Client: The target is a DUF6883 domain-containing protein from Alphaproteobacteria: MQLFGDKASISEAKLTEYILSTTHRIGANKARVFKSALGIGLAEVAVLRSALLDAARTQTPNFIRQDKFGQHYAIVLKLAYGTKSAFVRSLWVIRTGDDVAKFVSAFVVNDRRAGSEDKNHD

The starting nanobody, numbered sequentially, is: DVQLVESGGGLVQPGGSLRLSCAASESISRWAIIAWYRQGPGEQRELVAVIFSTGRTEYADSVKGRFTISRDNAKNMVYLLMSNLRPEDTAVYYCNRLNAVPWGQGTQVTVSS

Consultant: Nothing here is measured; every structure and every effect on binding is a model's prediction.

Client: The binder's E58, in CDR2, rests against the target's M1. Does E58->T make a better or a worse binder?

Consultant: Neither; predicted binding stays comparable. Threonine still meets M1, while the binder's R56 trades a hydrogen bond to the target's Q2 backbone for a salt bridge with its D99. The starting design remains the reference.

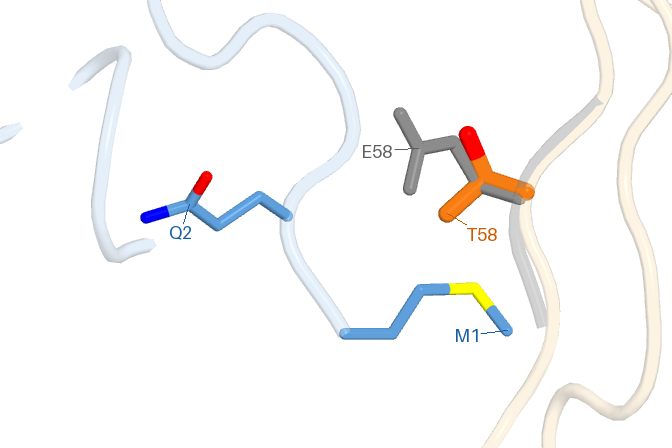
E58->T beside target M1 and Q2, with the old side chain gray, the new one orange and target residues blue. Each close-up shows one of several predicted models, with close polar atoms joined by dashes; the discussion ignores those that don't recur across predictions.

Client: F52, also in the binder's CDR2, lies against the target's D99. How is binding affected by F52->Y?

Consultant: Positively, in the model. Tyrosine keeps D99, adds contact with the target's L3 and hydrogen-bonds to that residue's backbone. The added hydroxyl probably anchors the ring, outweighing some hydrogen bonds lost from CDR1. This becomes the reference.

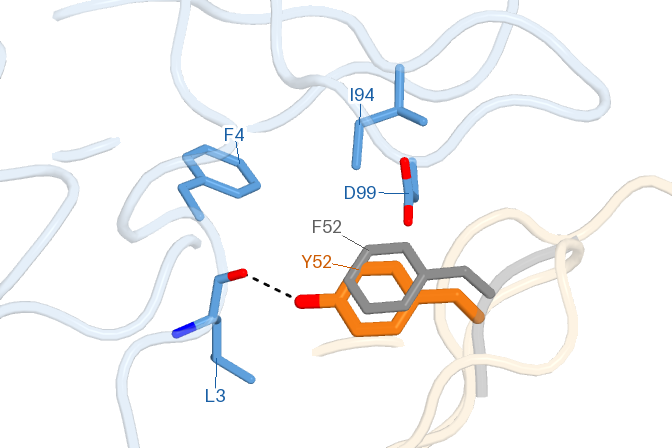
F52->Y with target L3, F4, I94 and D99.

Client: The binder's R97, in CDR3, leans on the target's F63. Is R97->V worth pursuing?

Consultant: No, it is predicted to bind far worse, and the model finds no reliable placement for it. A short, branched valine presumably cannot replace arginine's long reach to the aromatic ring.

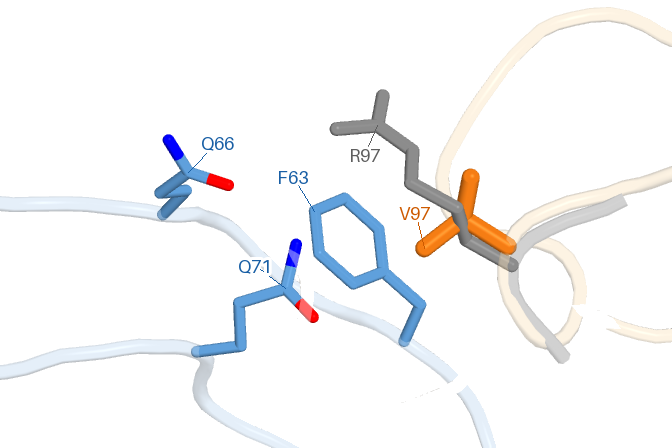
R97->V, laid onto the reference pose, with target F63, Q66 and Q71.

Client: Next door, the binder's L98 touches the target's L3, P61 and Y73, and pairs backbone to backbone with F63. Does L98->R leave affinity intact?

Consultant: No, predicted affinity drops sharply. Arginine keeps L3 and Y73 but loses P61 and the F63 bond. A long, charged side chain probably sits poorly among these largely nonpolar neighbors.

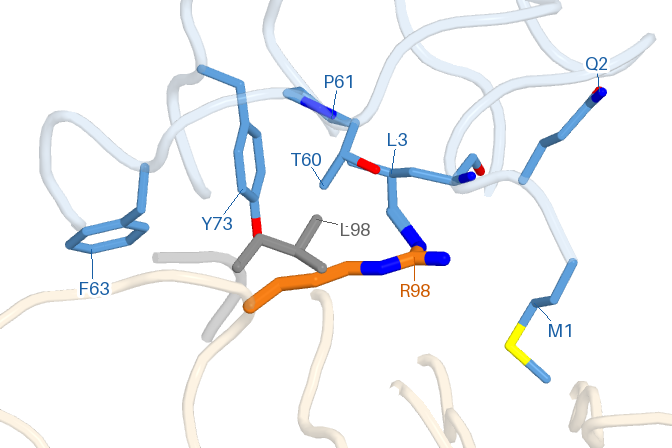
L98->R with target M1, Q2, L3, T60, P61, F63 and Y73.

Client: The binder's Y52 bonds to the target's L3 backbone and contacts L3 and D99. True or false: Y52->Q weakens binding.

Consultant: True, it is predicted to be much weaker, with no trustworthy docking arrangement. Glutamine can form hydrogen bonds, but both aromatic residues do better, which suggests that the ring itself matters.

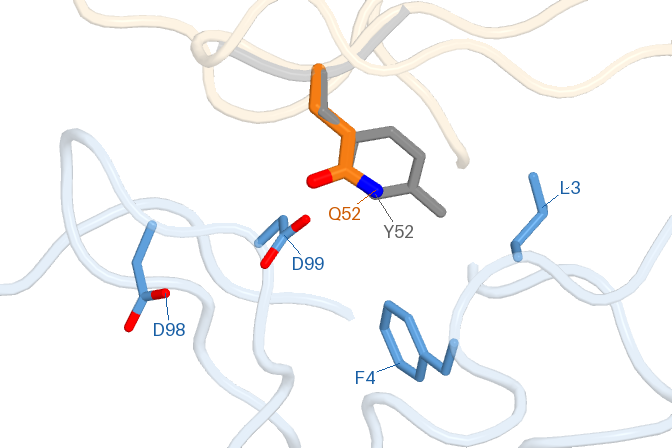
Y52->Q, laid onto the reference pose, with target L3, F4, D98 and D99.

Client: Back at the binder's L98, against target L3, P61, Y73 and the F63 backbone, would L98->V bind any differently from the reference?

Consultant: Yes, more weakly, by prediction. Valine holds L3 and Y73 but gives up P61 and the F63 bond. Being hydrophobic is apparently not enough, and valine may be too short.

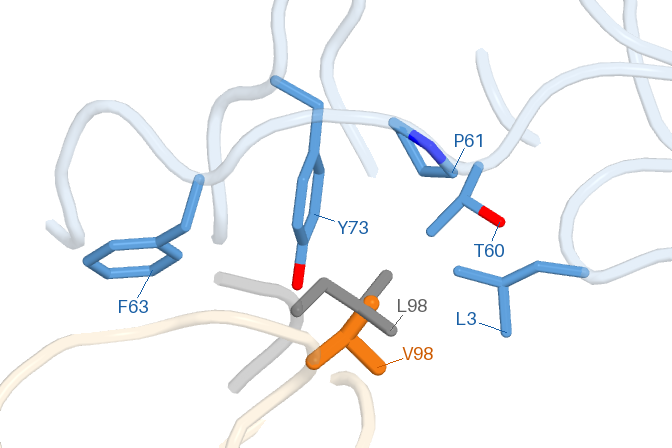
L98->V with target L3, T60, P61, F63 and Y73.

Client: Starting from that same leucine and its contacts, is L98->K better or worse?

Consultant: Worse, the model says. Lysine lies against the target's L3 and makes a backbone hydrogen bond to Y73, but P61 and F63 slip away. As with arginine, positive charge seems unwelcome here.

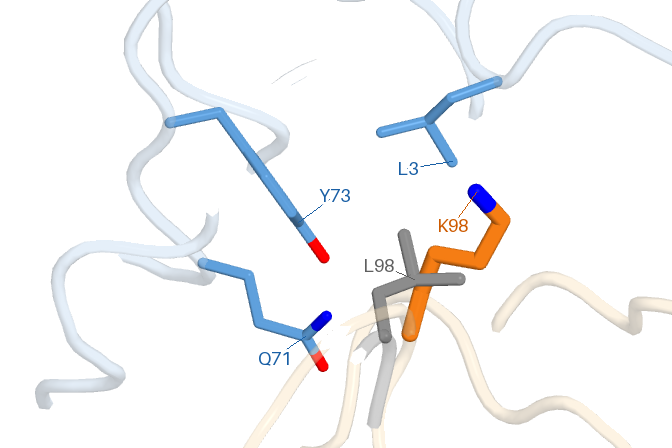
L98->K, with the reference laid onto the new pose, and target L3, Q71 and Y73.

Client: How does R97->D affect binding, given that the binder's arginine rests on the target's F63?

Consultant: Very negatively, in prediction, and no dependable pose emerges. Aspartate shortens the side chain and reverses its charge, likely making it a poor partner for the face of an aromatic ring.

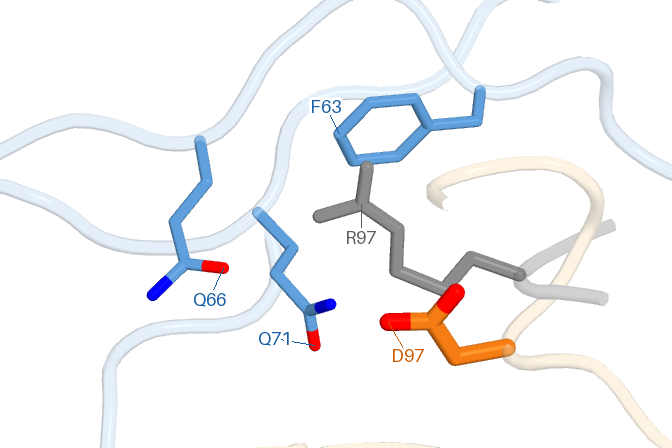
R97->D with target F63, Q66 and Q71.

Client: The binder's S53, in CDR2, hydrogen-bonds to the target's D98 backbone. Is S53->Y worth pursuing?

Consultant: No, it is expected to bind worse. Tyrosine lies against the target's G97 and the hydrogen bond disappears. A small polar residue probably suits this close approach to the target's loop better than a bulky ring does.

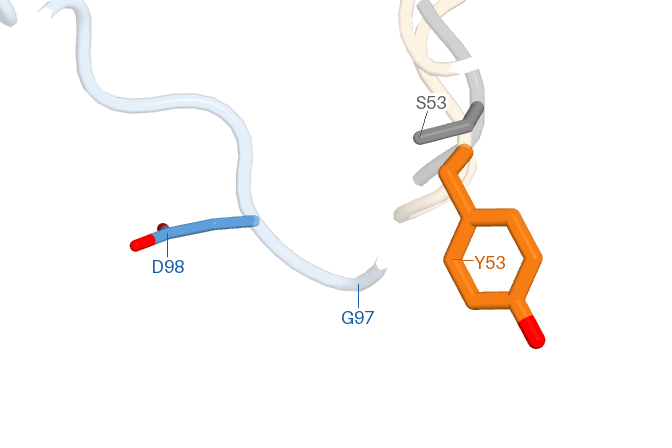
S53->Y with target G97 and D98.

Client: The binder's E58 still touches the target's M1. Does E58->K leave affinity intact?

Consultant: Predicted affinity actually increases. Lysine keeps M1 and adds a hydrogen bond to the target's Q2 backbone. Since threonine made little difference earlier, the gain likely comes from lysine's reach and amino group, beyond simply removing the acid. The reference now carries F52->Y + E58->K.

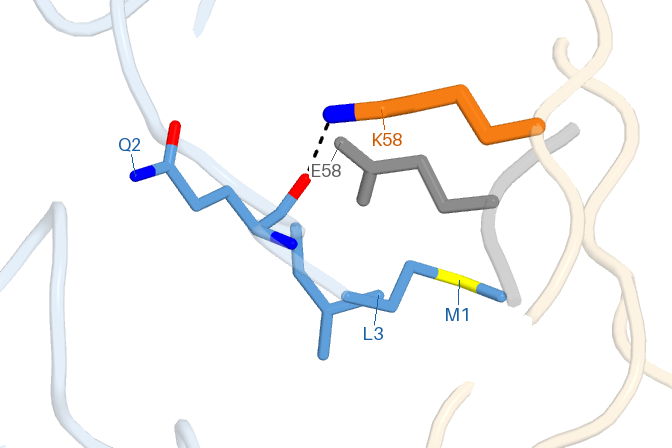
E58->K with target M1, Q2 and L3.

Client: In this reference, the binder's L98 touches target L3 and Y73, with a backbone hydrogen bond to Y73. True or false: L98->V makes a weaker binder.

Consultant: True, far weaker in the model. Valine keeps the same partners, so the contacts don't explain the loss. It does agree with valine's earlier showing.

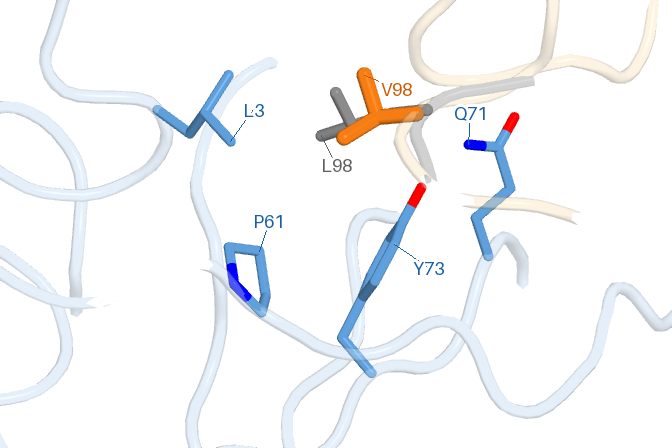
L98->V with target L3, P61, Q71 and Y73.

Client: From that leucine, against target L3 and Y73, would L98->Q bind any differently?

Consultant: Yes, more strongly, by prediction. Glutamine leaves Y73, contacts the target's L3, T60 and P61, and pairs with the F63 backbone. The binder's R97 takes over the backbone bond to Y73, and its N99 bonds to the target's N62. A slender, uncharged polar side chain seems to let CDR3 settle along this stretch. The substitution joins the reference.

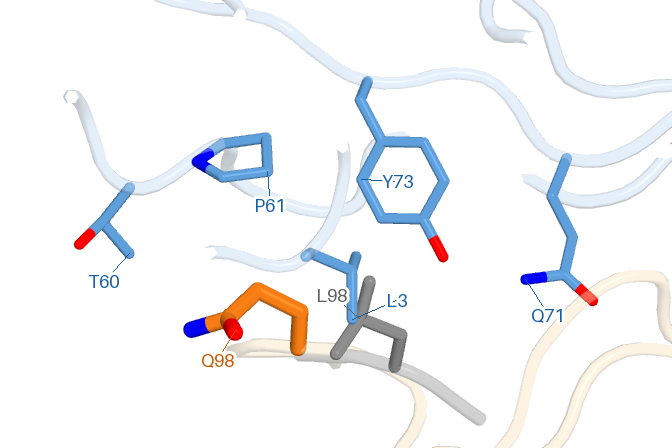
L98->Q with target L3, T60, P61, Q71 and Y73.

Client: The binder's A32, in CDR1, touches the target's I94 and bonds through its backbone to Q71. Is A32->Q better or worse?

Consultant: Much worse, as modelled. Glutamine adds contacts with the target's Q71, R95 and T96, but the binder's R30 and S53 lose their hydrogen bonds to target T96 and G97. The extra bulk probably nudges that loop away.

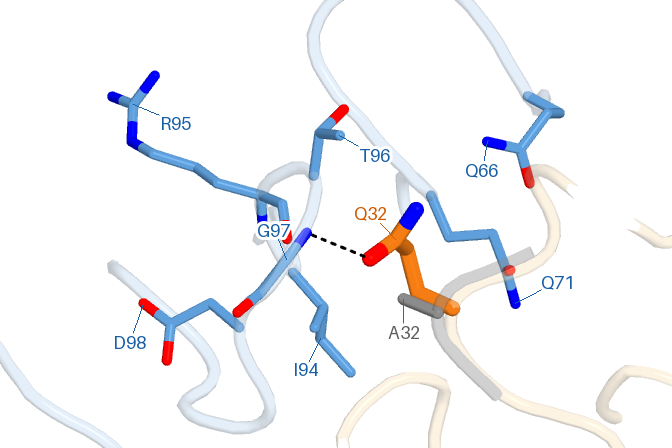
A32->Q with target Q66, Q71, I94, R95, T96, G97 and D98.

Client: The binder's Y59, in CDR2, only grazes the target's M1. How is binding affected by Y59->H?

Consultant: It isn't, really, in the prediction. Histidine brushes M1 just as lightly, so this position appears peripheral. The reference keeps tyrosine.

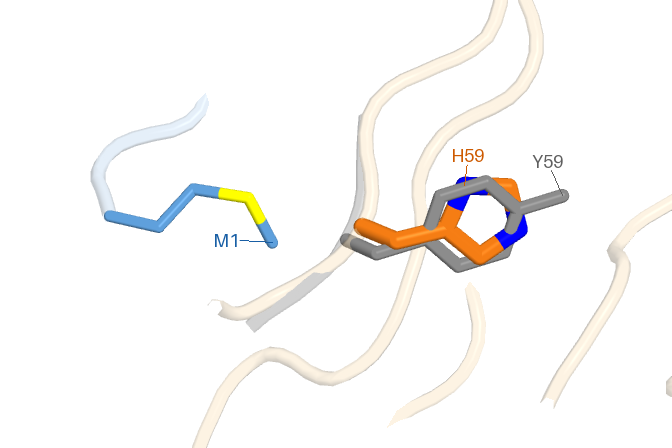
Y59->H with target M1.

Client: Returning to the binder's A32, beside target I94 and Q71, is A32->V worth pursuing?

Consultant: No, predicted binding is worse. Valine makes the same additional contacts as glutamine, and the binder's R30 again loses its bond to the target's T96. Even modest growth seems to crowd this site, so more contacts need not mean a better fit.

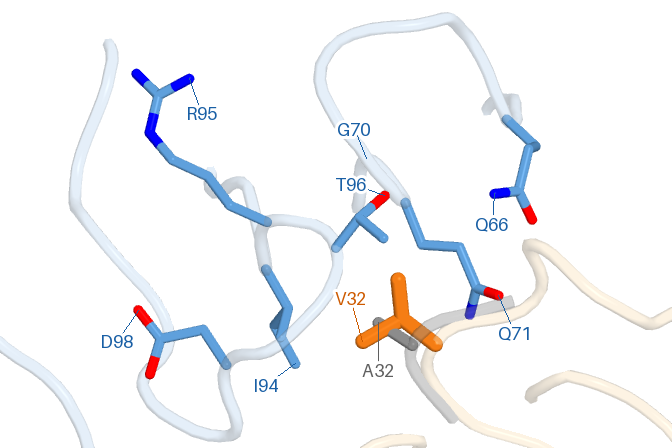
A32->V with target Q66, G70, Q71, I94, R95, T96 and D98.

Client: The binder's R97 now lies against target F63 and Q71, with its backbone bonded to Y73. Does R97->M leave affinity intact?

Consultant: No, computed affinity falls steeply. Methionine retains Q71 and the Y73 bond but loses F63. A long side chain alone is apparently insufficient, which points to arginine's flat, positively charged tip engaging the ring.

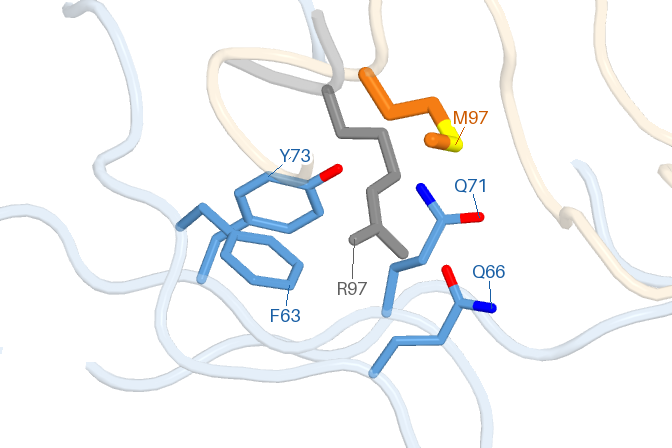
R97->M with target F63, Q66, Q71 and Y73.

Client: The binder's S29, in CDR1, makes only glancing contact with the target's T96. True or false: S29->F weakens binding.

Consultant: True, and greatly, in the model. Phenylalanine finds no stable partner, while the binder's R30 loses its bond to target T96 and its A32 loses both Q71 and I94. The large ring may distort CDR1, disturbing the neighbors that do the binding.

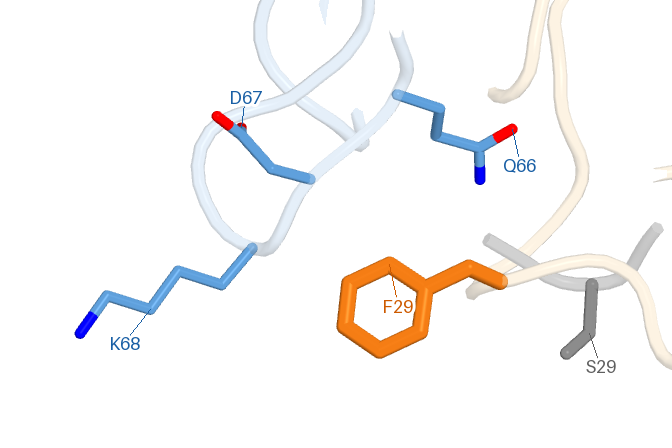
S29->F, with the reference laid onto the new pose, and target Q66, D67 and K68.

Client: The binder's R30 makes backbone hydrogen bonds to the target's Q66 and T96. Would R30->L bind any differently?

Consultant: No, essentially no differently, as predicted. Leucine preserves both bonds, probably because they need only the main chain. The reference keeps arginine.

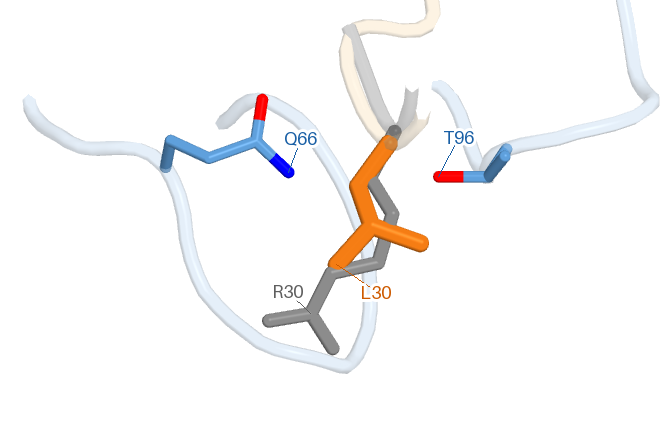
R30->L with target Q66 and T96.

Client: With the binder's R97 on target F63, Q71 and the Y73 backbone, is R97->D better or worse in this reference?

Consultant: Far worse, by prediction. The binder shifts position, aspartate merely skims the target's T60, P61 and N62, and CDR1 loses contacts with Q71, I94 and T96. The arginine appears to help hold the whole arrangement in place.

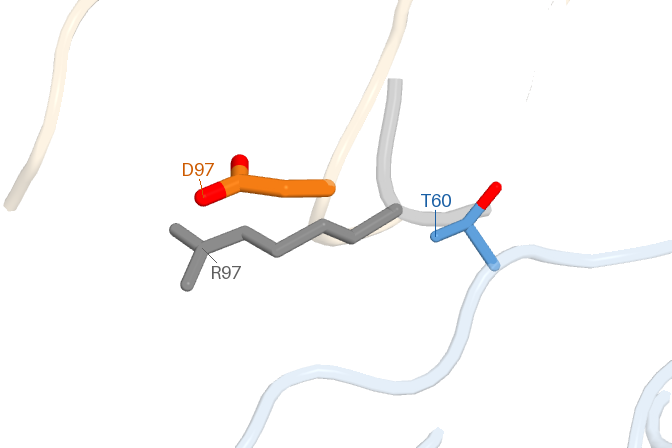
R97->D, with the reference laid onto the new pose, and target T60.

Client: Which design is best overall?

Consultant: The one carrying F52->Y + E58->K + L98->Q, which is predicted to bind far better than the start, with a confidently modelled interface. Its sequence is: DVQLVESGGGLVQPGGSLRLSCAASESISRWAIIAWYRQGPGEQRELVAVIYSTGRTKYADSVKGRFTISRDNAKNMVYLLMSNLRPEDTAVYYCNRQNAVPWGQGTQVTVSS

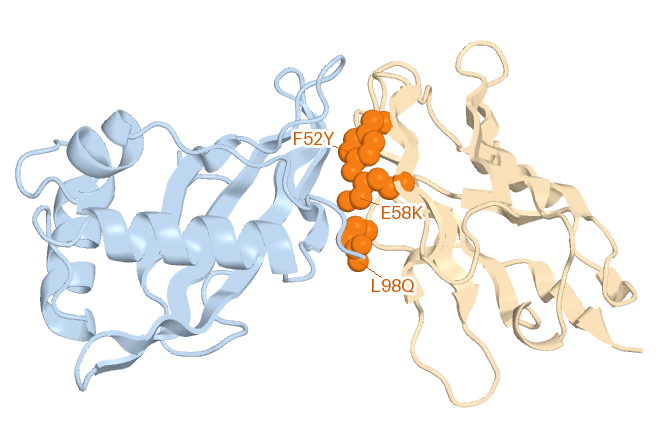
The final complex, with the target pale blue, the binder pale orange and side chains that differ from the start as orange spheres.

Client: So what does this target want from a binder?

Consultant: The predictions favor a grip shared across the three loops. In CDR3, they favor arginine at 97 against the target's F63 and Q71, and neutral glutamine at 98 beside its L3, T60 and P61. In CDR2, they favor tyrosine at 52 and lysine at 58, both bonding to the target's N-terminal backbone, and a small polar serine at 53 beside its G97. In CDR1, which binds largely through backbone hydrogen bonds, they favor alanine at 32 against the target's I94.

Binder positions 30 and 59 tolerate the substitutions tried. The predictions argue against replacing R97, losing the ring at 52, putting valine or a positive charge at 98, and adding bulk at 29, 32 or 53.